Editing a minibinder against ribosomal protein uS5

The starting design is a 64-residue minibinder that lays one strand alongside a strand of its target, the bacterial small ribosomal subunit protein uS5, and rests its helices on the neighboring surface. Every structure and effect described here comes from a computer model's assessment of the interface, not from measurement.

Target sequence: MTIKDDFEHFVVDLARVAKVTEGGKTLRIRAAVVIGDRQGNVGFGIGKGYDTAEAVRKAINEAKKNLIKVPIVNGTVPFEIKAKFKSAAVLIKPARPGKGLIAGSVIRSILYLAGYTDVSAKIIGVTKNSLVNALAGIRALEKLAKTYENKLKLKEQLAVKKKNDSNTSN

Starting design: SKSYFVFFLPGGMFRLPIDEDDLNDEKLKEKFEKMKEEMREAHKNGLFDMSEEELEEFLEKFKQ

Predicted complex (target, then binder):
Amino acid sequence: MTIKDDFEHFVVDLARVAKVTEGGKTLRIRAAVVIGDRQGNVGFGIGKGYDTAEAVRKAINEAKKNLIKVPIVNGTVPFEIKAKFKSAAVLIKPARPGKGLIAGSVIRSILYLAGYTDVSAKIIGVTKNSLVNALAGIRALEKLAKTYENKLKLKEQLAVKKKNDSNTSN
Amino acid sequence: SKSYFVFFLPGGMFRLPIDEDDLNDEKLKEKFEKMKEEMREAHKNGLFDMSEEELEEFLEKFKQ
């Protein structure tokens, strides 16, 4: 019996890039990959190699090191979030059950891998670069997770304060 | 363990099973070639909302 989550791997971008070494320039492949288990875990990684397979494998390994856990509430995000990366900007909003993923292509793919079923998102930046838009999307999910964690901690602190105030009213 | 590559194309989503525990460069190359064959067949069967030229342009990204 295996207790391993099934991860899906989405290749966001493949590009030829120059790598400068002591012996001059070499051409490499750069792969950007998003991974997700459809249960709130999502990761992003970039890898470089001499061919597509090497680059993709390295990107997957990097993405596994950088998993984040995002909140999924009734198939959607708990609140609106916005993030930027370079000239990319992404706005992610809750959506009603049954609406589906209404998002730009790369953002929709990331939201799918994270496990959302009903989210509205827009790419509101000026770039059409899939890698840059994906990084903005990942940053938005990181911000969402952090903000959600902070909201839970504040609620916890207020609950403790109410209990303490109740105990001292007499 | 069982994992997938996922590709989002107009009109459909395509999954390619992979074995993450035994994932090396040679097996990835085999999987990408298999992906190309299967996507071409799926397109021929009308599963994607794109031209053959658009599909081949997408697949060219994986030819190395």
């Amino acid at each position: 019996m295996t207790i391993k989550d099934d991860f899906e791997h989405f290749v966001v971008d493949l590009a030829r890039v120059a790598k400068v070494t002591e012996g001059g320039k070499t051409l490499r492949i750069r792969a950007a990959v998003v991974i997700g288990d459809r249960q709130g875990n999502v990761g992003f990684g970039i890898g470089k190699g001499y061919d597509t397979a090497e680059a993709v494998r390295k990107a997957i390994n990097e993405a596994k090191k950088n998993l984040i856990k995002v909140p999924i509430v009734n198939g959607t995000v708990p609140f609106e979030i916005k993030a930027k990366f370079k000239s990319a900007a992404v706005l992610i909003k809750p959506a009603r059950p049954g609406k589906g993923l209404i998002a730009g292509s790369v953002i929709r793919s990331i939201l799918y891998l994270a496990g959302y079923t009903d989210v509205s998102a827009k790419i509101i930046g000026v770039t059409k670069n899939s890698l840059v838009n994906a990084l903005a999307g990942i940053r938005a999910l990181e911000k969402l997770a952090k903000t959600y964690e902070n909201k839970l901690k504040l609620k916890e602190q207020l609950a403790v304060k109410k209990k303490n105030d109740s105990n001292t009213s007499n | 363990s069982k994992s997938y590559f996922v590709f989002f194309l107009p009109g459909g989503m395509f999954r390619l099973p992979i074995d993450e525990d035994d994932l090396n460069d040679e097996k990835l190359k085999e999987k990408f070639e298999k992906m190309k064959e299967e996507m071409r067949e799926a397109h021929k069967n009308g599963l994607f909302d794109m031209s053959e030229e658009e599909l081949e342009e997408f697949l060219e990204k994986f030819k190395q």

The binder's Y4 and V6 form backbone hydrogen bonds along the target's F7 to H9. From that same binder strand, F5 and F8 reach toward target helices, while M13 and R15 on the second strand meet the target's Y112. The binder's first helix, through D25, L28, K29 and F32, faces the target from D51 to R57, and its second helix sets F62 against the target's V11 and L14. Each round edits the baseline, the best design so far, and is compared with it.

Round 1 changes R to F at position 15. Per the model, binding moves downward. In the baseline, the binder's R15 forms a salt bridge with the target's E8 and a hydrogen bond to its Y112. Phenylalanine can make neither, and it leans on the target's F10 in a different binding pose. The new nonpolar contact apparently does not replace the polar ones.

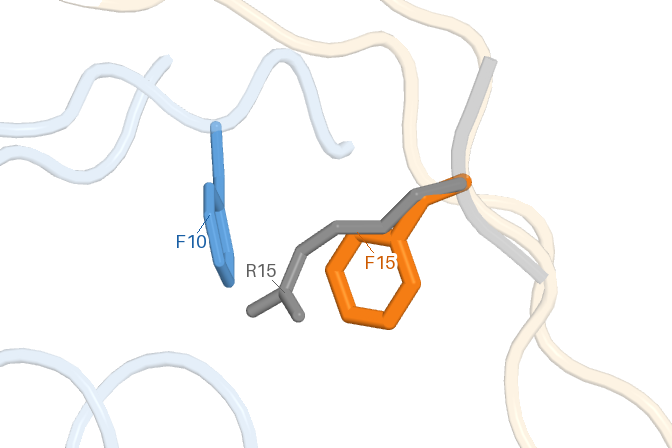
R to F at position 15 near the target's F10, with the old binder laid onto the new pose; in close-ups the old side chain is gray, the new one orange and target residues blue. In every panel, a dashed line is a polar contact in that particular model; the description keeps to bonds found in a majority of the models.

Round 2 changes D to K at position 19 and D to S at position 21. This variant is predicted to be a stronger binder, and it becomes the baseline. Neither loop position holds a steady target contact before or after. Elsewhere, the binder's K2 and S3 gain hydrogen bonds to the target's D6 and F7, and its L23 settles on the target's I60, while its E20 stops packing against the target's K64. Removing negative charge from the loop may help indirectly, but neither edit can be credited alone.

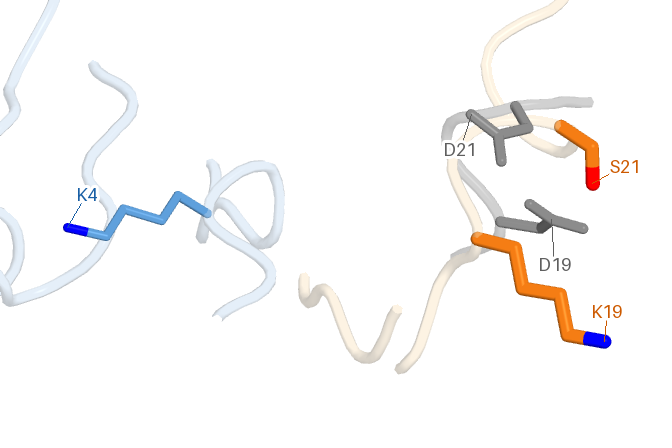
D to K at position 19 and D to S at position 21, with the target's K4.

Round 3 changes E to R at position 38. Think of this as a neutral edit for predicted binding; the baseline stays. Neither side chain at this site in the first helix stays in touch with the target, which probably explains why reversing the charge matters so little.

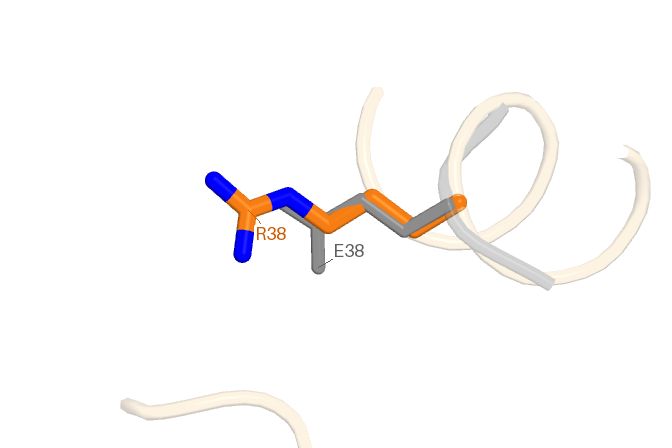
E to R at position 38, with no target residue close enough to draw.

Round 4 changes V to W at position 6. Modelled binding moves sharply downward. The binder's V6 rests on the target's E8 and pairs its backbone with the target's H9. With tryptophan, the model cannot place the binder confidently. Valine is compact and well suited to strands, and a large double ring probably crowds the strand pairing.

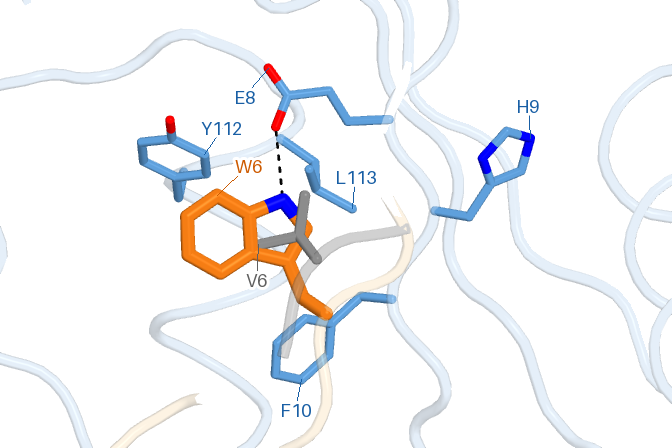
V to W at position 6, with the target's E8, H9, F10, Y112 and L113.

Round 5 changes F to Y at position 8. The variant is predicted to be a far weaker binder. The binder's F8 nestles among the target's F10, S109 and Y112, whereas the tyrosine version has no reliable pose. Tyrosine adds only a hydroxyl, so this site may lack either room or a suitable partner for a polar group at the ring's tip.

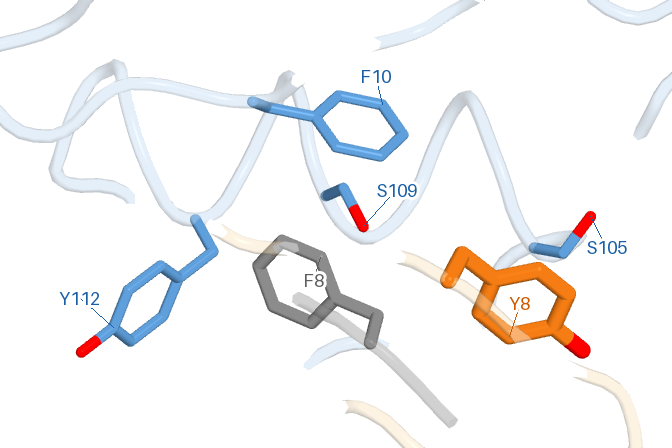
F to Y at position 8, with the target's F10, S105, S109 and Y112.

Round 6 changes F to N at position 8. Think of this as a large downgrade to predicted binding. Asparagine still touches the target's F10 and forms hydrogen bonds to its S109 and the backbone of its S105, but contact with its Y112 is gone. The binder's F62 also leaves the target's V11. New hydrogen bonds seem a poor exchange for a buried nonpolar ring.

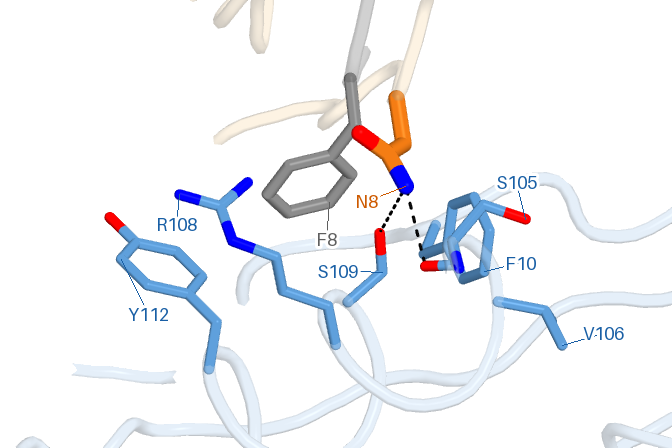
F to N at position 8, with the target's F10, S105, S109 and Y112 among the residues drawn.

Round 7 changes F to M at position 8. Per the model, binding moves downward, though less steeply than with tyrosine or asparagine. Methionine keeps contact with the target's S109 and Y112 and reaches its R108, but loses its F10. The binder's V6 also comes to touch the target's Y112. Together, the variants suggest that this site prefers a nonpolar side chain, ideally with phenylalanine's flat shape.

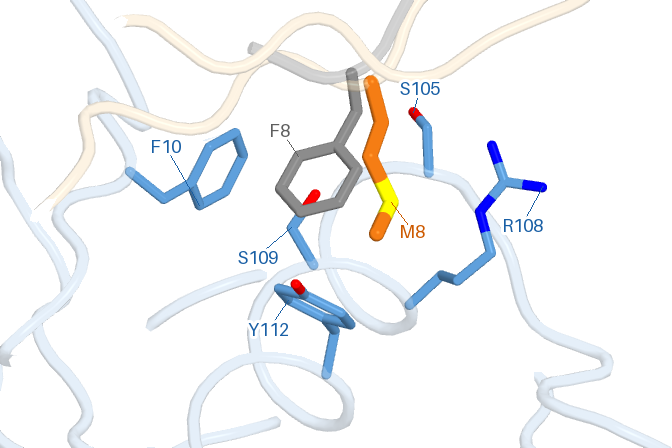
F to M at position 8, with the target's F10, S105, R108, S109 and Y112.

Round 8 changes F to S at position 62. This variant of the baseline is expected to bind far more weakly. The binder's F62 covers V11 and L14 on the target's strand, and with serine no dependable pose emerges. A small polar side chain would leave that hydrophobic patch uncovered, probably costing the second helix its anchor.

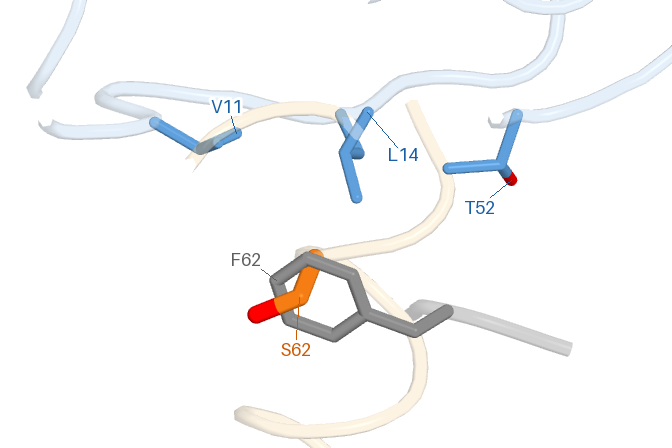
F to S at position 62, with the variant laid onto the earlier pose beside the target's V11, L14 and T52.

Round 9 changes V to I at position 6. Think of this as a downgrade to modelled binding. Like valine, isoleucine lies against the target's E8 and pairs its backbone with the target's H9, so the contacts do not explain the loss. Taken with the tryptophan result, it suggests little room for anything larger than valine.

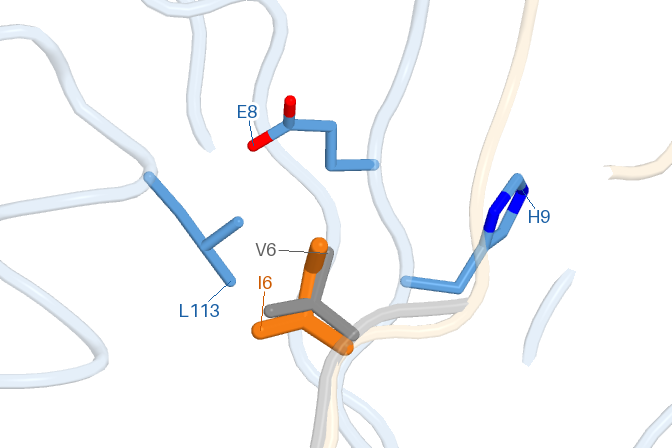
V to I at position 6, with the target's E8, H9 and L113.

Round 10 changes I to V at position 18. Predicted binding moves neither up nor down to any clear degree, and the baseline stays. The binder's I18, on the second strand, packs against the target's H9, which the shorter valine only grazes. Meanwhile the binder's D25 gains packing against the target's R57. The contact at position 18 appears to be peripheral.

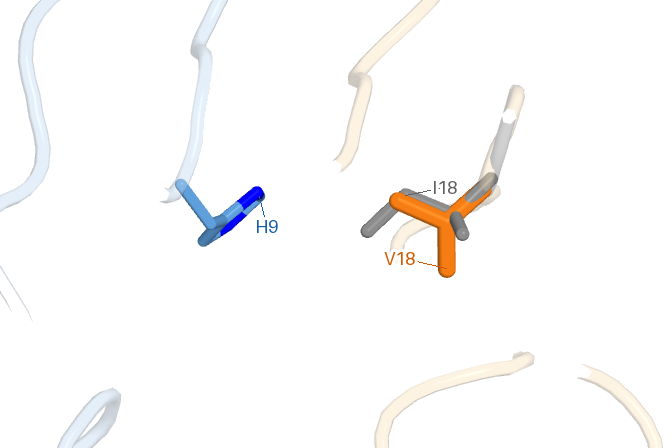
I to V at position 18, with the target's H9.

Round 11 changes F to L at position 32. The variant is a weaker binder in the prediction. The binder's F32 spans T52 and V56 on the target's helix; leucine touches T52 and A53 but no longer reaches V56. The binder's I18 also loses its contact with the target's H9. Hydrophobic character alone seems insufficient here without the reach of the ring.

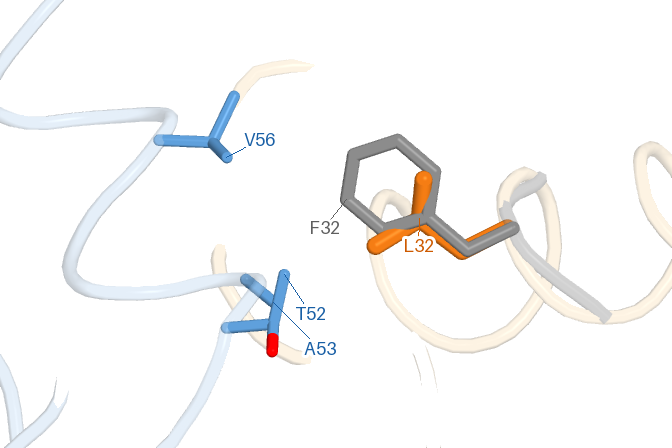
F to L at position 32, with the target's T52, A53 and V56.

Round 12 changes R to L at position 15 and D to N at position 25. Think of the pair as a downgrade to predicted binding. Leucine gives up the links from the binder's R15 to the target's E8 and Y112, though it also removes a positive charge near the target's R38. Asparagine loses the salt bridge from the binder's D25 to the target's R57 and its packing on E54, and merely brushes the target's T52. The pose shifts, rearranging the hydrogen bonds of the binder's first strand. Lost charge pairing is a plausible cause, but the two effects cannot be separated.

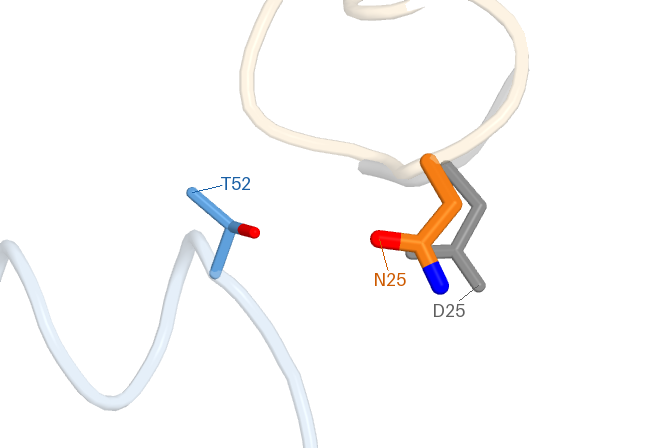
D to N at position 25 near the target's T52, with the old binder laid onto the new pose.

Round 13 changes K to D at position 29. Per the model, binding moves steeply downward. The binder's K29 forms a salt bridge with the target's D51 and lies across its A53. The aspartate variant cannot be positioned with confidence, likely because attraction to the target's D51 turns into repulsion.

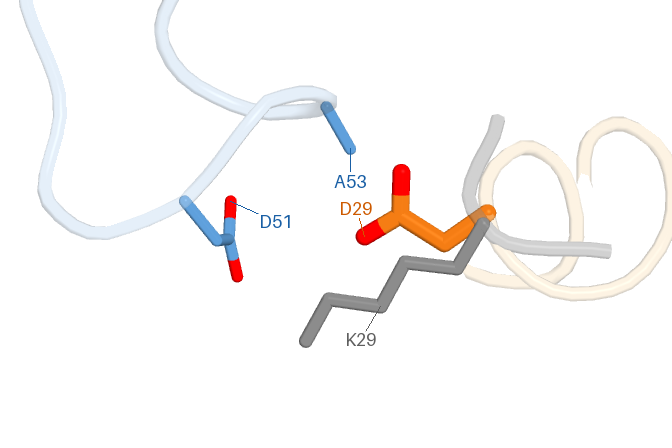
K to D at position 29, with the variant laid onto the earlier pose beside the target's D51 and A53.

Round 14 changes F to V at position 5. This variant is predicted to be a much weaker binder. The binder's F5 fills the space between H9 and V11 on the target's strand and V56 and I60 on its helix. With valine, the model settles on no trustworthy pose. Although hydrophobic, valine is probably too short to bridge those surfaces.

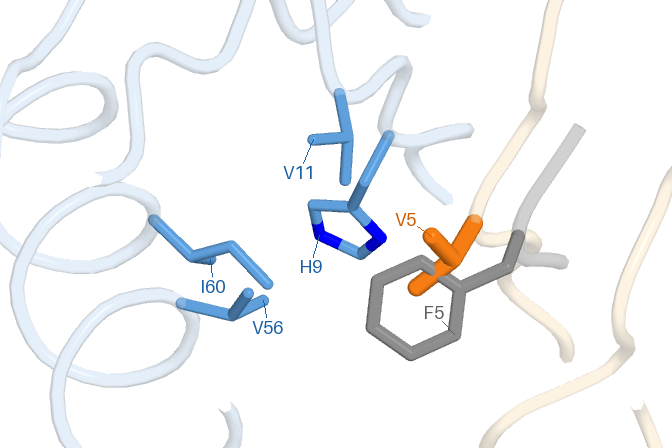
F to V at position 5, with the target's H9, V11, V56 and I60.

Round 15 changes K to A at position 63. Think of this as an upgrade to predicted binding; it joins the baseline. The binder's K63, in the second helix, only skims the target's T52, and alanine has no lasting contact. Elsewhere, the binder's S3 gains a hydrogen bond to the backbone of the target's D5, and its D25 packs against the target's R57. Removing a positive charge near the target's R16 might help, but the contacts do not establish that.

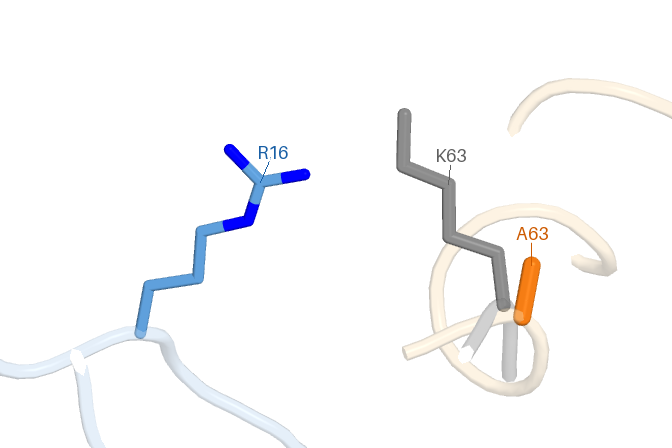
K to A at position 63, with the target's R16.

Round 16 changes S to I at position 3 and Q to M at position 64. Modelled binding moves far downward. The binder's S3 forms hydrogen bonds to the backbone of the target's D5 and F7; isoleucine, lacking a hydroxyl, lies against the target's H9 instead. The binder's Q64 rests on the target's I29, whereas methionine scarcely reaches the target's R16. The pose shifts, and the binder loses the contacts of its Y4 backbone, F8 and M13 with the target's H9, F10 and Y112, respectively. Polar residues may help align the binder's ends, though either edit could be responsible.

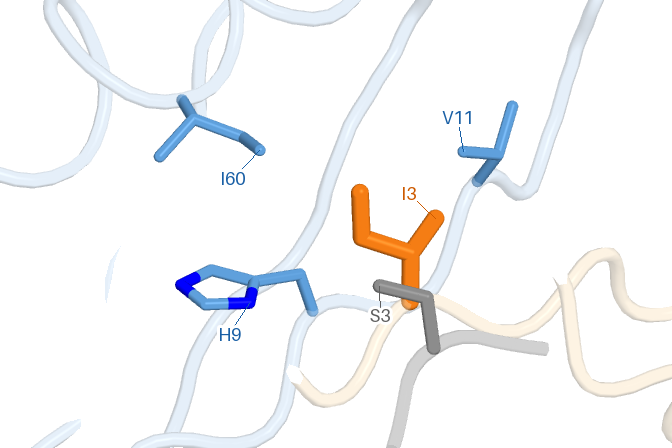
S to I at position 3, with the old binder laid onto the new pose beside the target's H9, V11 and I60.

Round 17 changes L to A at position 28. As a variant of the baseline, this is expected to be a far weaker binder. The binder's L28 packs against the target's A53 and R57, and the alanine version yields no convincing pose. A lone methyl group probably leaves a gap between the binder's helix and the target's.

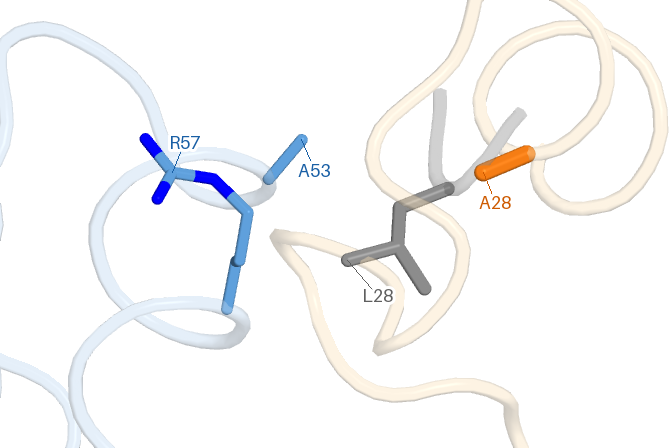
L to A at position 28, with the variant laid onto the earlier pose beside the target's A53 and R57.

Round 18 changes I to V at position 18, now on the baseline carrying A63. Think of it again as a neutral edit for predicted binding, and it is not kept. Valine once more loosens the contact with the target's H9, and the binder's S3 loses its hydrogen bond to the target's D5. Neither contact appears essential.

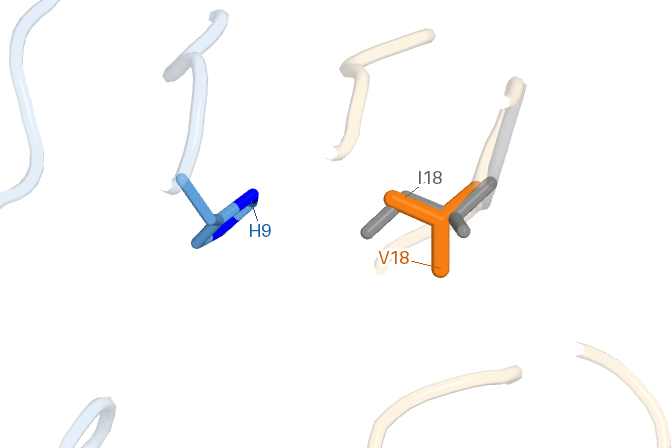
I to V at position 18, with the target's H9.

Round 19 changes K to R at position 36. Per the model, binding moves upward, and this variant becomes the baseline. Neither positively charged side chain at this site in the first helix makes steady contact with the target, and the binder's S3 loses its hydrogen bond to the target's D5. The contacts do not explain the gain.

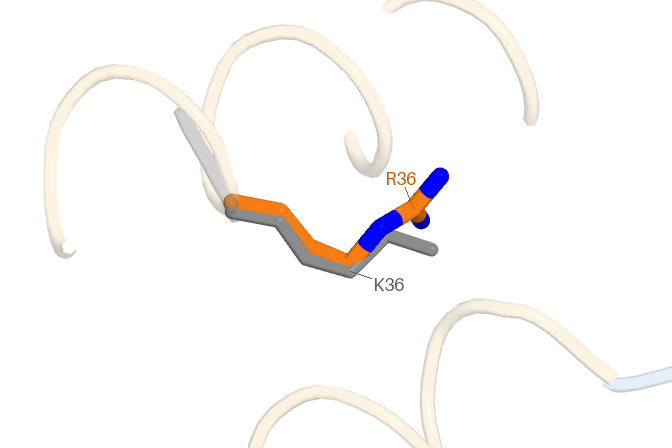
K to R at position 36, with no target residue close enough to draw.

This baseline is the best design overall. It carries D to K at position 19, D to S at position 21, K to R at position 36 and K to A at position 63. Its modelled interface is confident, and it is predicted to bind far better than the starting design, although none of the new side chains steadily touches the target.

Final design: SKSYFVFFLPGGMFRLPIKESDLNDEKLKEKFEKMREEMREAHKNGLFDMSEEELEEFLEKFAQ

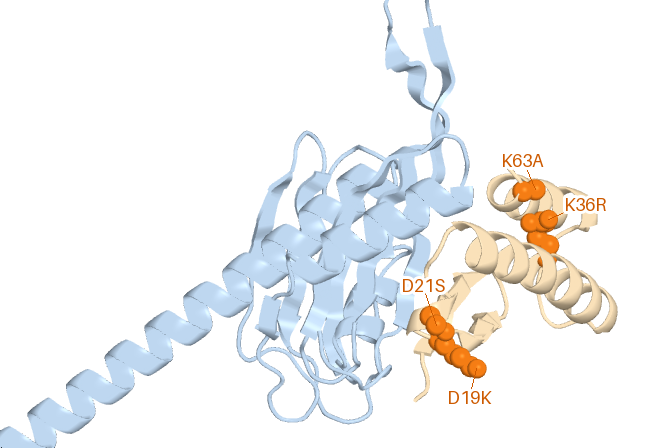
The final complex, with the target pale blue, the binder pale orange and side chains that differ from the start as orange spheres.

For this target, the predictions favor a binder strand paired with the target's F7 to H9, with a compact valine at binder position 6. They favor phenylalanine at binder position 5 between the target's strand and helix, at 8 among the target's F10, S109 and Y112, at 32 against its T52 and V56, and at 62 over its V11 and L14. Binder position 28 calls for leucine's bulk against the target's A53 and R57.

Around this core, the predictions favor complementary charges: the binder's R15 for the target's E8, and its K29 for the target's D51. Keeping the binder's D25 opposite the target's R57, along with its polar S3 and Q64, also looks prudent, though these are edited only in pairs. The predictions argue against shrinking the hydrophobic anchors, enlarging position 6, adding polarity at position 8 or placing an acid opposite the target's D51. They leave the most room for improvement at positions with little or no direct target contact.